The binder covered a largely hydrophobic helix on its target, a NUDIX domain protein from Alphaproteobacteria, along with neighbouring strands and loops. Every structure and outcome here is a computed view of that interface, and none was measured in a lab.

Target: MAQLYSAIDTRTSWFQNLLLLFRRPSRLQIAALCHRLRDGEREVLLVTTKSTHRWILPKGWPIMSLKAHHTAAVEAFEEAGVIGNAQKKPFASFQSHKGGEGGLQLRTEVLVFLVDVESTTSSFPDKDERDVRWLPIQEAMRLAGDPGLVKVLRKLENLPN

Starting minibinder, 63 residues: MDTREDKLARAVAKRYFGEPVTDRQFRALKEAAAEEFGIPVGDVTAQDVDRIVRLFLNLLFGQ

Here is the predicted structure of the unmutated complex.
Amino acid sequence: MAQLYSAIDTRTSWFQNLLLLFRRPSRLQIAALCHRLRDGEREVLLVTTKSTHRWILPKGWPIMSLKAHHTAAVEAFEEAGVIGNAQKKPFASFQSHKGGEGGLQLRTEVLVFLVDVESTTSSFPDKDERDVRWLPIQEAMRLAGDPGLVKVLRKLENLPN
Amino acid sequence: MDTREDKLARAVAKRYFGEPVTDRQFRALKEAAAEEFGIPVGDVTAQDVDRIVRLFLNLLFGQ
């Protein structure tokens, strides 16, 4: 991670040139909302970011060869050890904003797919790189820092039985 | 005239920026990939465009 970023100087000509040409950059990430019933209570799974230790959904870049819901299932497994099936229809989306250098508007759009959990495993790629917690929805809402994620969790809480 | 590879590369870029890239933007992406990866601009593939856009966005988002 740090090796790639240390090799790229923001003064490089291609980086500065792209900054001039792409004034409203955004990225799309695909997220997995893994949920289950435990003792009659619905739980959701959150993971921490690697660097800032914030509680988020498992998520990552779209995978060029996969449909978005399959990407969500891949991220759930790789980051949290979840084995399950992502629903084909997106459950929700939300945007987060970060003020950029030089007046840029930096946006992340997060497209969320429900994942019906079949099982979990302790052997997965990101084991020990992130904290992973199953939480009642209300507790997850308290831990989530992003208002968009809180709204997604509330949507799940409000689904009819 | 767009080649098949150029059409794929433009589609890749569109996924990241939400709209089709202009000819100027697309040329800049190919030139950035060529410079960063040490390949001739004529050899830049859609995968190379994917890589350079991810690097650009990672720098902007601080990841």

Each trial edited the best design so far, called the template, and was compared with it.

## Trial 1: positions 59 and 63

With leucine 59 to glutamate and glutamine 63 to aspartate, binding was predicted to improve. Glu59 still lay against target Phe15 but gave up target Ile8. Position 63 traded a backbone hydrogen bond to target Tyr5 for a salt bridge with target Arg27. That charge pair plausibly helped, though neither edit was tested alone. Both entered the template.

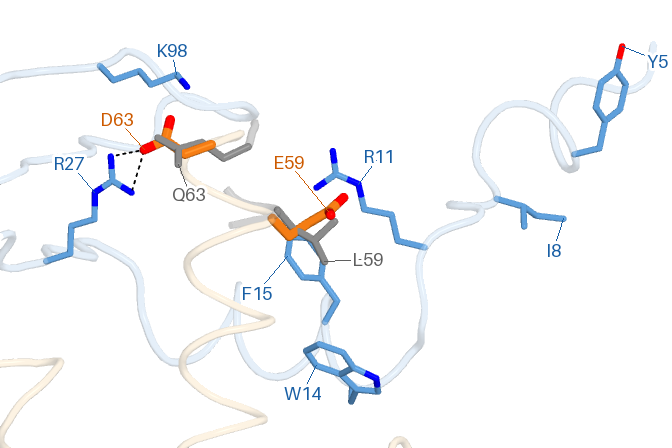
Leucine 59 to glutamate and glutamine 63 to aspartate, old side chains gray and new ones orange, with target residues including Ile8, Phe15 and Arg27 in blue. Here and below, any dashes link polar atoms that lie close in one sampled model; the text goes by what most predictions agree on, which may be fewer bonds.

## Trial 2: positions 54 and 63

The variant combining arginine 54 to glutamate and aspartate 63 to glycine was expected to bind less tightly than the template. It could not be placed reliably. Binder Arg54 had touched target Trp61 and hydrogen-bonded to the backbone of target Pro62, and glycine cannot form the Asp63 salt bridge, so either edit may have hurt.

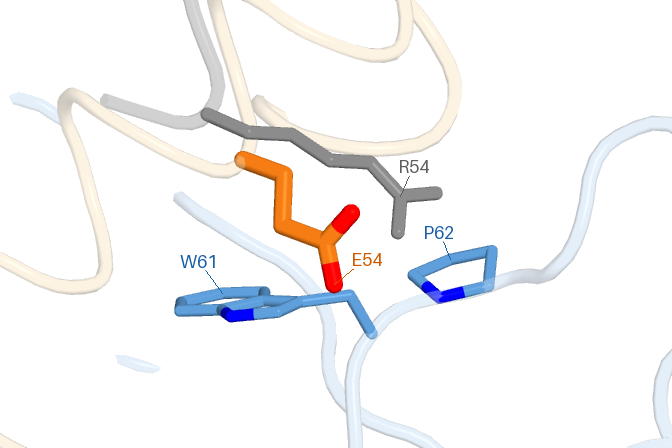
Arginine 54 to glutamate, with target Trp61 and Pro62.

## Trial 3: position 24

For arginine 24 to glutamate, predicted affinity diminished. Both side chains rested on target Leu21, while binder Phe61 swapped target Arg107 for Pro25. These contacts did not clearly explain the decline.

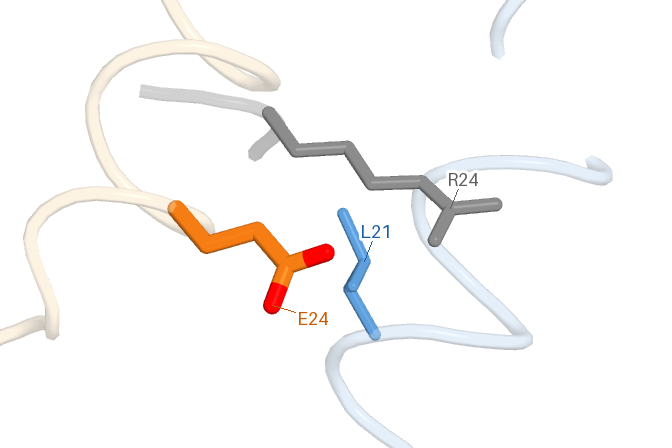
Arginine 24 to glutamate, beside target Leu21.

## Trial 4: position 58

When asparagine 58 to aspartate was introduced, modelled binding improved. Either residue hydrogen-bonded to target Trp61, and binder Asp63 now gained a salt bridge with target Lys59. A carboxylate may have been the better acceptor, or a better match for this basic part of the target. The edit was kept.

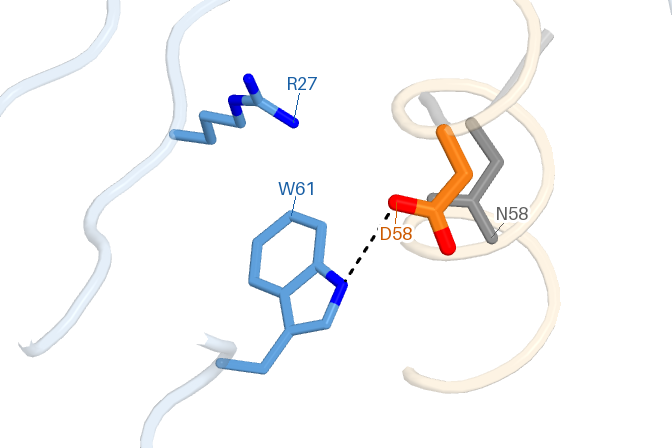
Asparagine 58 to aspartate, with target Arg27 and Trp61.

## Trial 5: positions 28, 54 and 62

Taken together, alanine 28 to valine, arginine 54 to lysine and glycine 62 to aspartate gave tighter predicted binding. Val28 settled against target Asn17 and Leu21, which alanine had only grazed. Binder Lys54 stayed on target Trp61 but lost the bond to target Pro62. Where glycine's backbone had bonded to target Ser51, Asp62 hydrogen-bonded to target Thr49 and Thr52 and to the backbone of Ser51 and Thr52. Hydroxyls and backbone amides suit a carboxylate well, but the credit could not be divided. All three edits were carried forward.

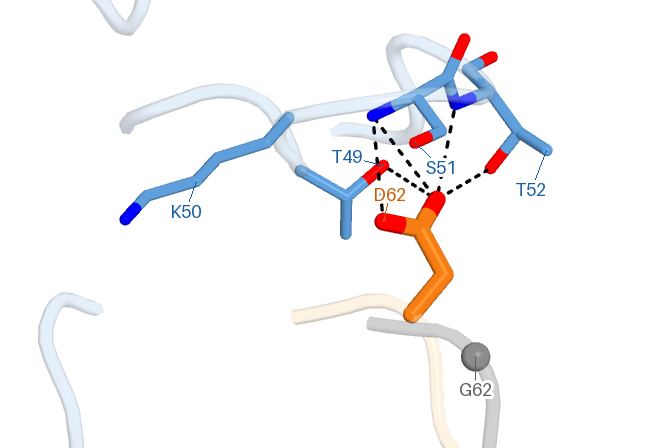
Glycine 62 to aspartate, with target Thr49, Lys50, Ser51 and Thr52.

## Trial 6: position 59

For glutamate 59 to lysine, computed affinity fell far below the template's. The lysine kept target Phe15 and added target Trp14, but binder Tyr16 lost its backbone hydrogen bonding to target Ser26. Reversing the charge may have been unfavorable against a target surface rich in basic residues.

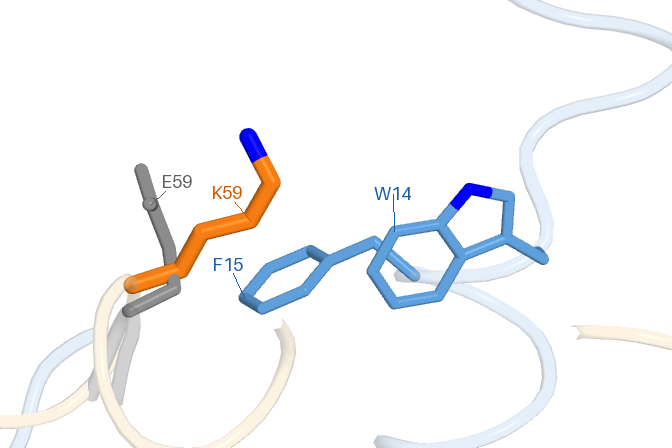
Glutamate 59 to lysine, with target Trp14 and Phe15.

## Trial 7: positions 57 and 60

With leucine 57 to threonine and leucine 60 to glycine, binding was predicted to weaken sharply. No trustworthy complex emerged. Leu57 had covered target Pro25 and Trp61, and Leu60 target Phe15 and Leu106. Shrinking both probably stripped out hydrophobic packing, and glycine may also have loosened the helix.

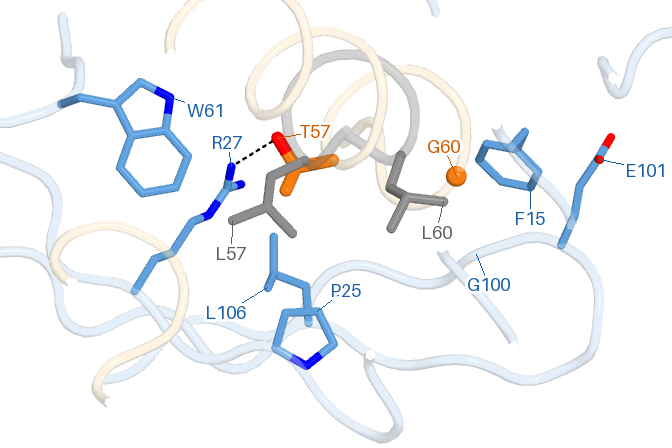
Leucine 57 to threonine and leucine 60 to glycine, with target Phe15, Pro25, Trp61 and Leu106.

## Trial 8: positions 15, 57 and 61

The variant with arginine 15 to glutamate, leucine 57 to alanine and phenylalanine 61 to isoleucine was expected to bind far less tightly. Its placement was uncertain. Binder Arg15 had only brushed target Ser26, whereas Leu57 had sat on target Pro25 and Trp61, and Phe61 on target Arg27 and Leu106. That made the two hydrophobic positions the likelier causes.

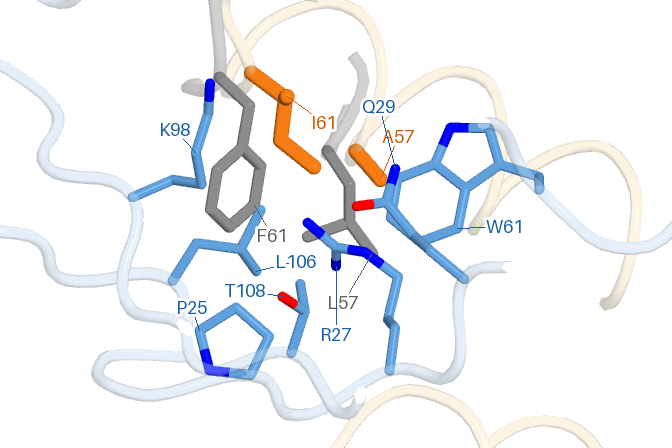
Phenylalanine 61 to isoleucine and leucine 57 to alanine, with target Pro25, Arg27, Trp61 and Leu106.

## Trial 9: positions 58 and 60

For aspartate 58 to asparagine with leucine 60 to methionine, predicted affinity dropped steeply. Asn58 kept the hydrogen bond to target Trp61, and Met60 reached target Leu19 and Leu104 in addition to Phe15 and Leu106. Broader contact was therefore no guarantee of a gain. Undoing trial 4 probably contributed, while methionine's share remained unknown.

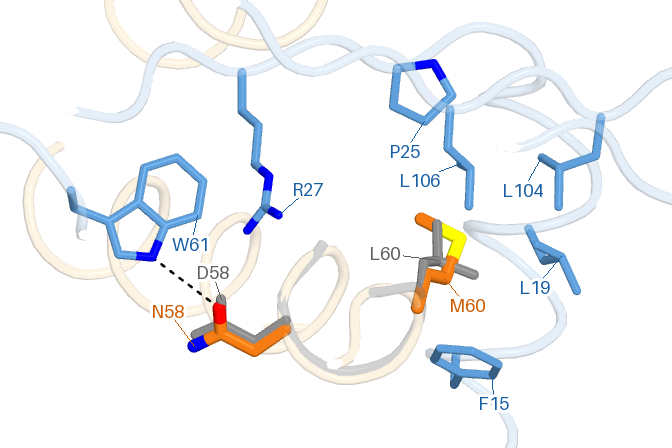
Leucine 60 to methionine and aspartate 58 to asparagine, with target Phe15, Leu19, Trp61, Leu104 and Leu106.

## Trial 10: positions 15 and 18

When arginine 15 to glutamate and glycine 18 to lysine were introduced, modelled binding improved. Binder Glu15, like the arginine, hardly reached target Ser26. Lys18 leaned on that serine, where glycine had had no lasting partner, and binder Tyr16 lost part of its hydrogen bonding to it. The new packing may have helped, though neither edit was isolated. Both joined the template.

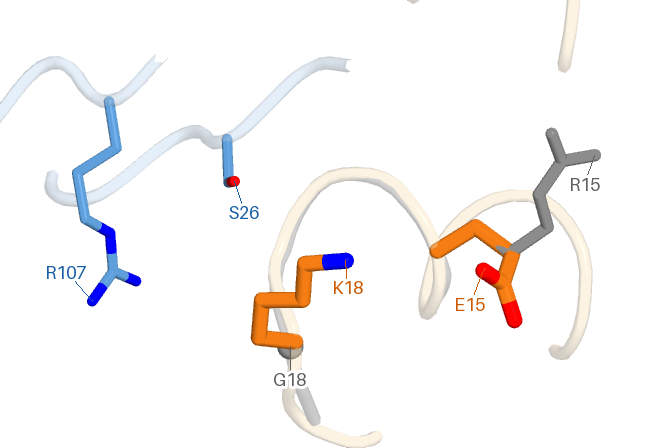
Glycine 18 to lysine and arginine 15 to glutamate, with target Ser26 and Arg107.

## Trial 11: position 32

Taken alone, alanine 32 to proline gave far weaker predicted binding. The variant found no dependable position on the target. Ala32 had nestled against target Trp14 and Leu18 from within the binder's second helix. Proline lacks the amide hydrogen that a helix needs and probably distorted this stretch.

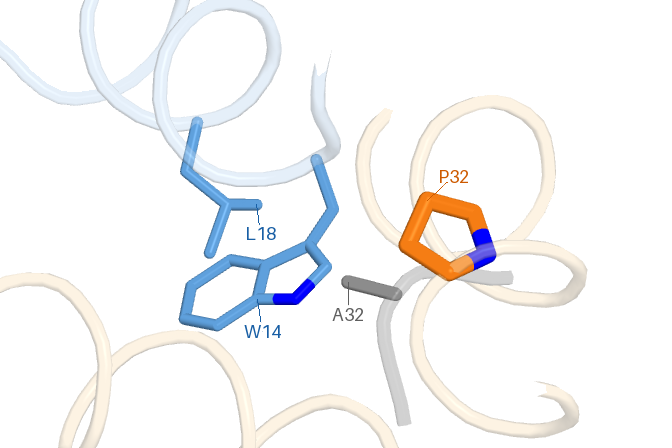
Alanine 32 to proline, laid onto the template's pose, with target Trp14 and Leu18.

## Trial 12: position 52

For isoleucine 52 to alanine, computed affinity was greatly diminished. Isoleucine had pressed against target Trp14, and alanine made no stable target contact. The site apparently needed hydrophobic bulk to reach the ring, and perhaps to support the binder's own core.

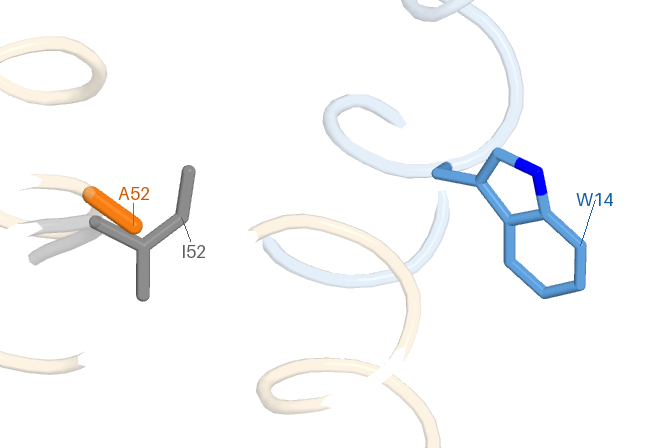
Isoleucine 52 to alanine, beside target Trp14.

## Trial 13: positions 29, 52 and 60

With leucine 29 to tryptophan, isoleucine 52 to valine and leucine 60 to tyrosine, binding was predicted to weaken greatly. The complex was too uncertain to read. Leu29 had fitted against target Leu18 and Phe22, Ile52 against target Trp14, and Leu60 against target Phe15. The aromatics may have crowded their sites, or valine may have fallen short.

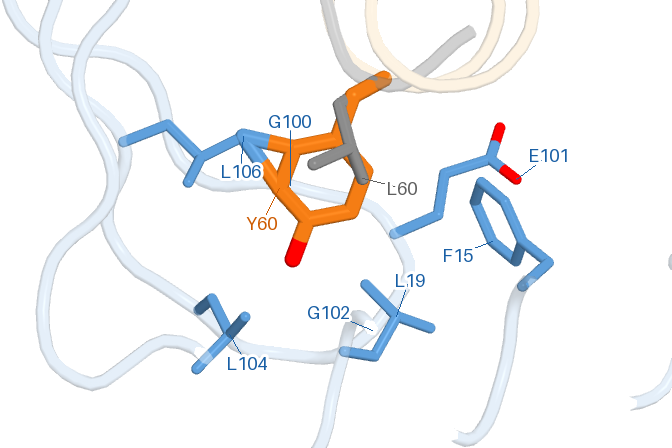
Leucine 60 to tyrosine, with target Phe15, Leu19, Leu104 and Leu106.

## Trial 14: positions 36 and 59

The variant pairing glutamate 36 to isoleucine with glutamate 59 to glutamine was expected to bind much less tightly. Ile36 still touched target Trp14 but could not hydrogen-bond to it, and binder Glu35 slipped off that ring. Gln59 kept target Phe15 and added Trp14. The lost bond, the lost negative charges or both could have been responsible.

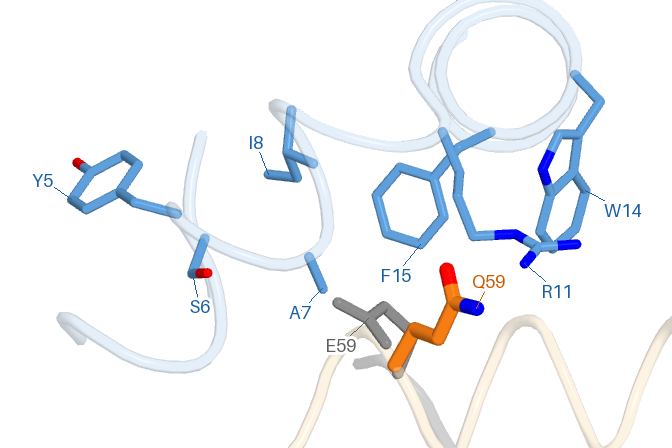
Glutamate 59 to glutamine, with target Arg11, Trp14 and Phe15.

## Trial 15: position 59

For glutamate 59 to tryptophan, predicted affinity fell sharply. Glutamate had lain against target Phe15, whereas the variant had no reliable binding mode. Bulk may have mattered, but as with lysine and glutamine, the negative charge was also gone.

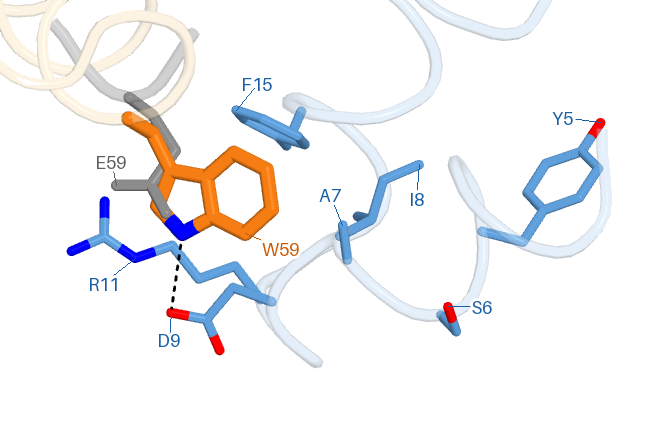
Glutamate 59 to tryptophan, with target Tyr5, Ile8, Arg11 and Phe15.

## Trial 16: positions 16 and 61

When tyrosine 16 to asparagine and phenylalanine 61 to glutamine were introduced, modelled binding became far weaker. The new contacts could not be trusted. Tyr16 had rested on target Trp61, and Phe61 on target Arg27 and Leu106. Small polar amides probably could not replace those broad rings, though their separate costs were unknown.

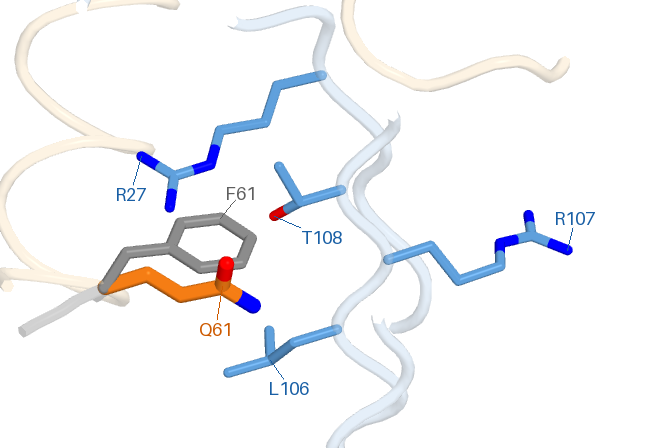
Phenylalanine 61 to glutamine, laid onto the template's pose, with target Arg27, Leu106, Arg107 and Thr108.

## Trial 17: positions 59 and 62

Together, glutamate 59 to leucine and aspartate 62 to glutamate gave much weaker predicted binding. No convincing arrangement emerged. Asp62 had been hydrogen-bonded along target Thr49 to Thr52, and an extra methylene may have pushed the carboxylate out of register. Leucine also removed the charge at binder position 59, which could itself explain the loss.

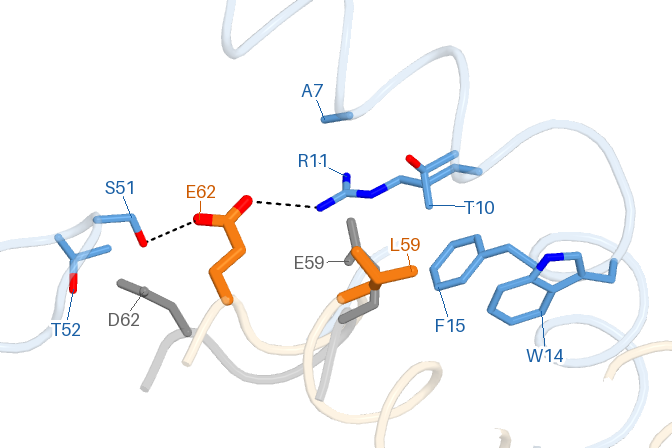
Aspartate 62 to glutamate and glutamate 59 to leucine, with target Arg11, Phe15, Ser51 and Thr52.

## The resulting design

The best design was the template from trial 10, predicted to bind far better than the start. It carried Glu15, Lys18, Val28, Lys54, Asp58, Glu59, Asp62 and Asp63.

Final sequence: MDTREDKLARAVAKEYFKEPVTDRQFRVLKEAAAEEFGIPVGDVTAQDVDRIVKLFLDELFDD

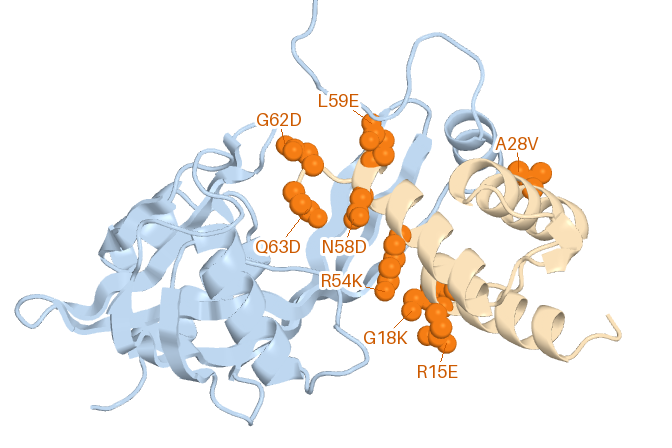
The whole final complex, target pale blue and binder pale orange, with side chains that differ from the start as orange spheres.

The predictions favored closely fitted hydrophobic side chains over the target's helix. Binder Val28, Leu29, Ala32, Ile52, Phe56 and Leu60 covered target Trp14, Phe15, Leu18 and their neighbours, with binder Glu36 hydrogen-bonding to Trp14. Alongside, binder Tyr16, Phe17, Leu57 and Phe61 supplied rings and aliphatic bulk for target Pro25, Arg27, Trp61 and Leu106.

They also favored an acidic C-terminal end on the binder: Asp58 for target Trp61, glutamate at 59, a short carboxylate at 62 for target Thr49 to Thr52, and Asp63 for target Arg27 and Lys59.

Single edits argued against glutamate at binder position 24, proline at 32, alanine at 52, and lysine or tryptophan at 59. Combined edits suggested, less directly, avoiding smaller residues at 57, replacements for Leu60, and loss of the rings at 16 and 61.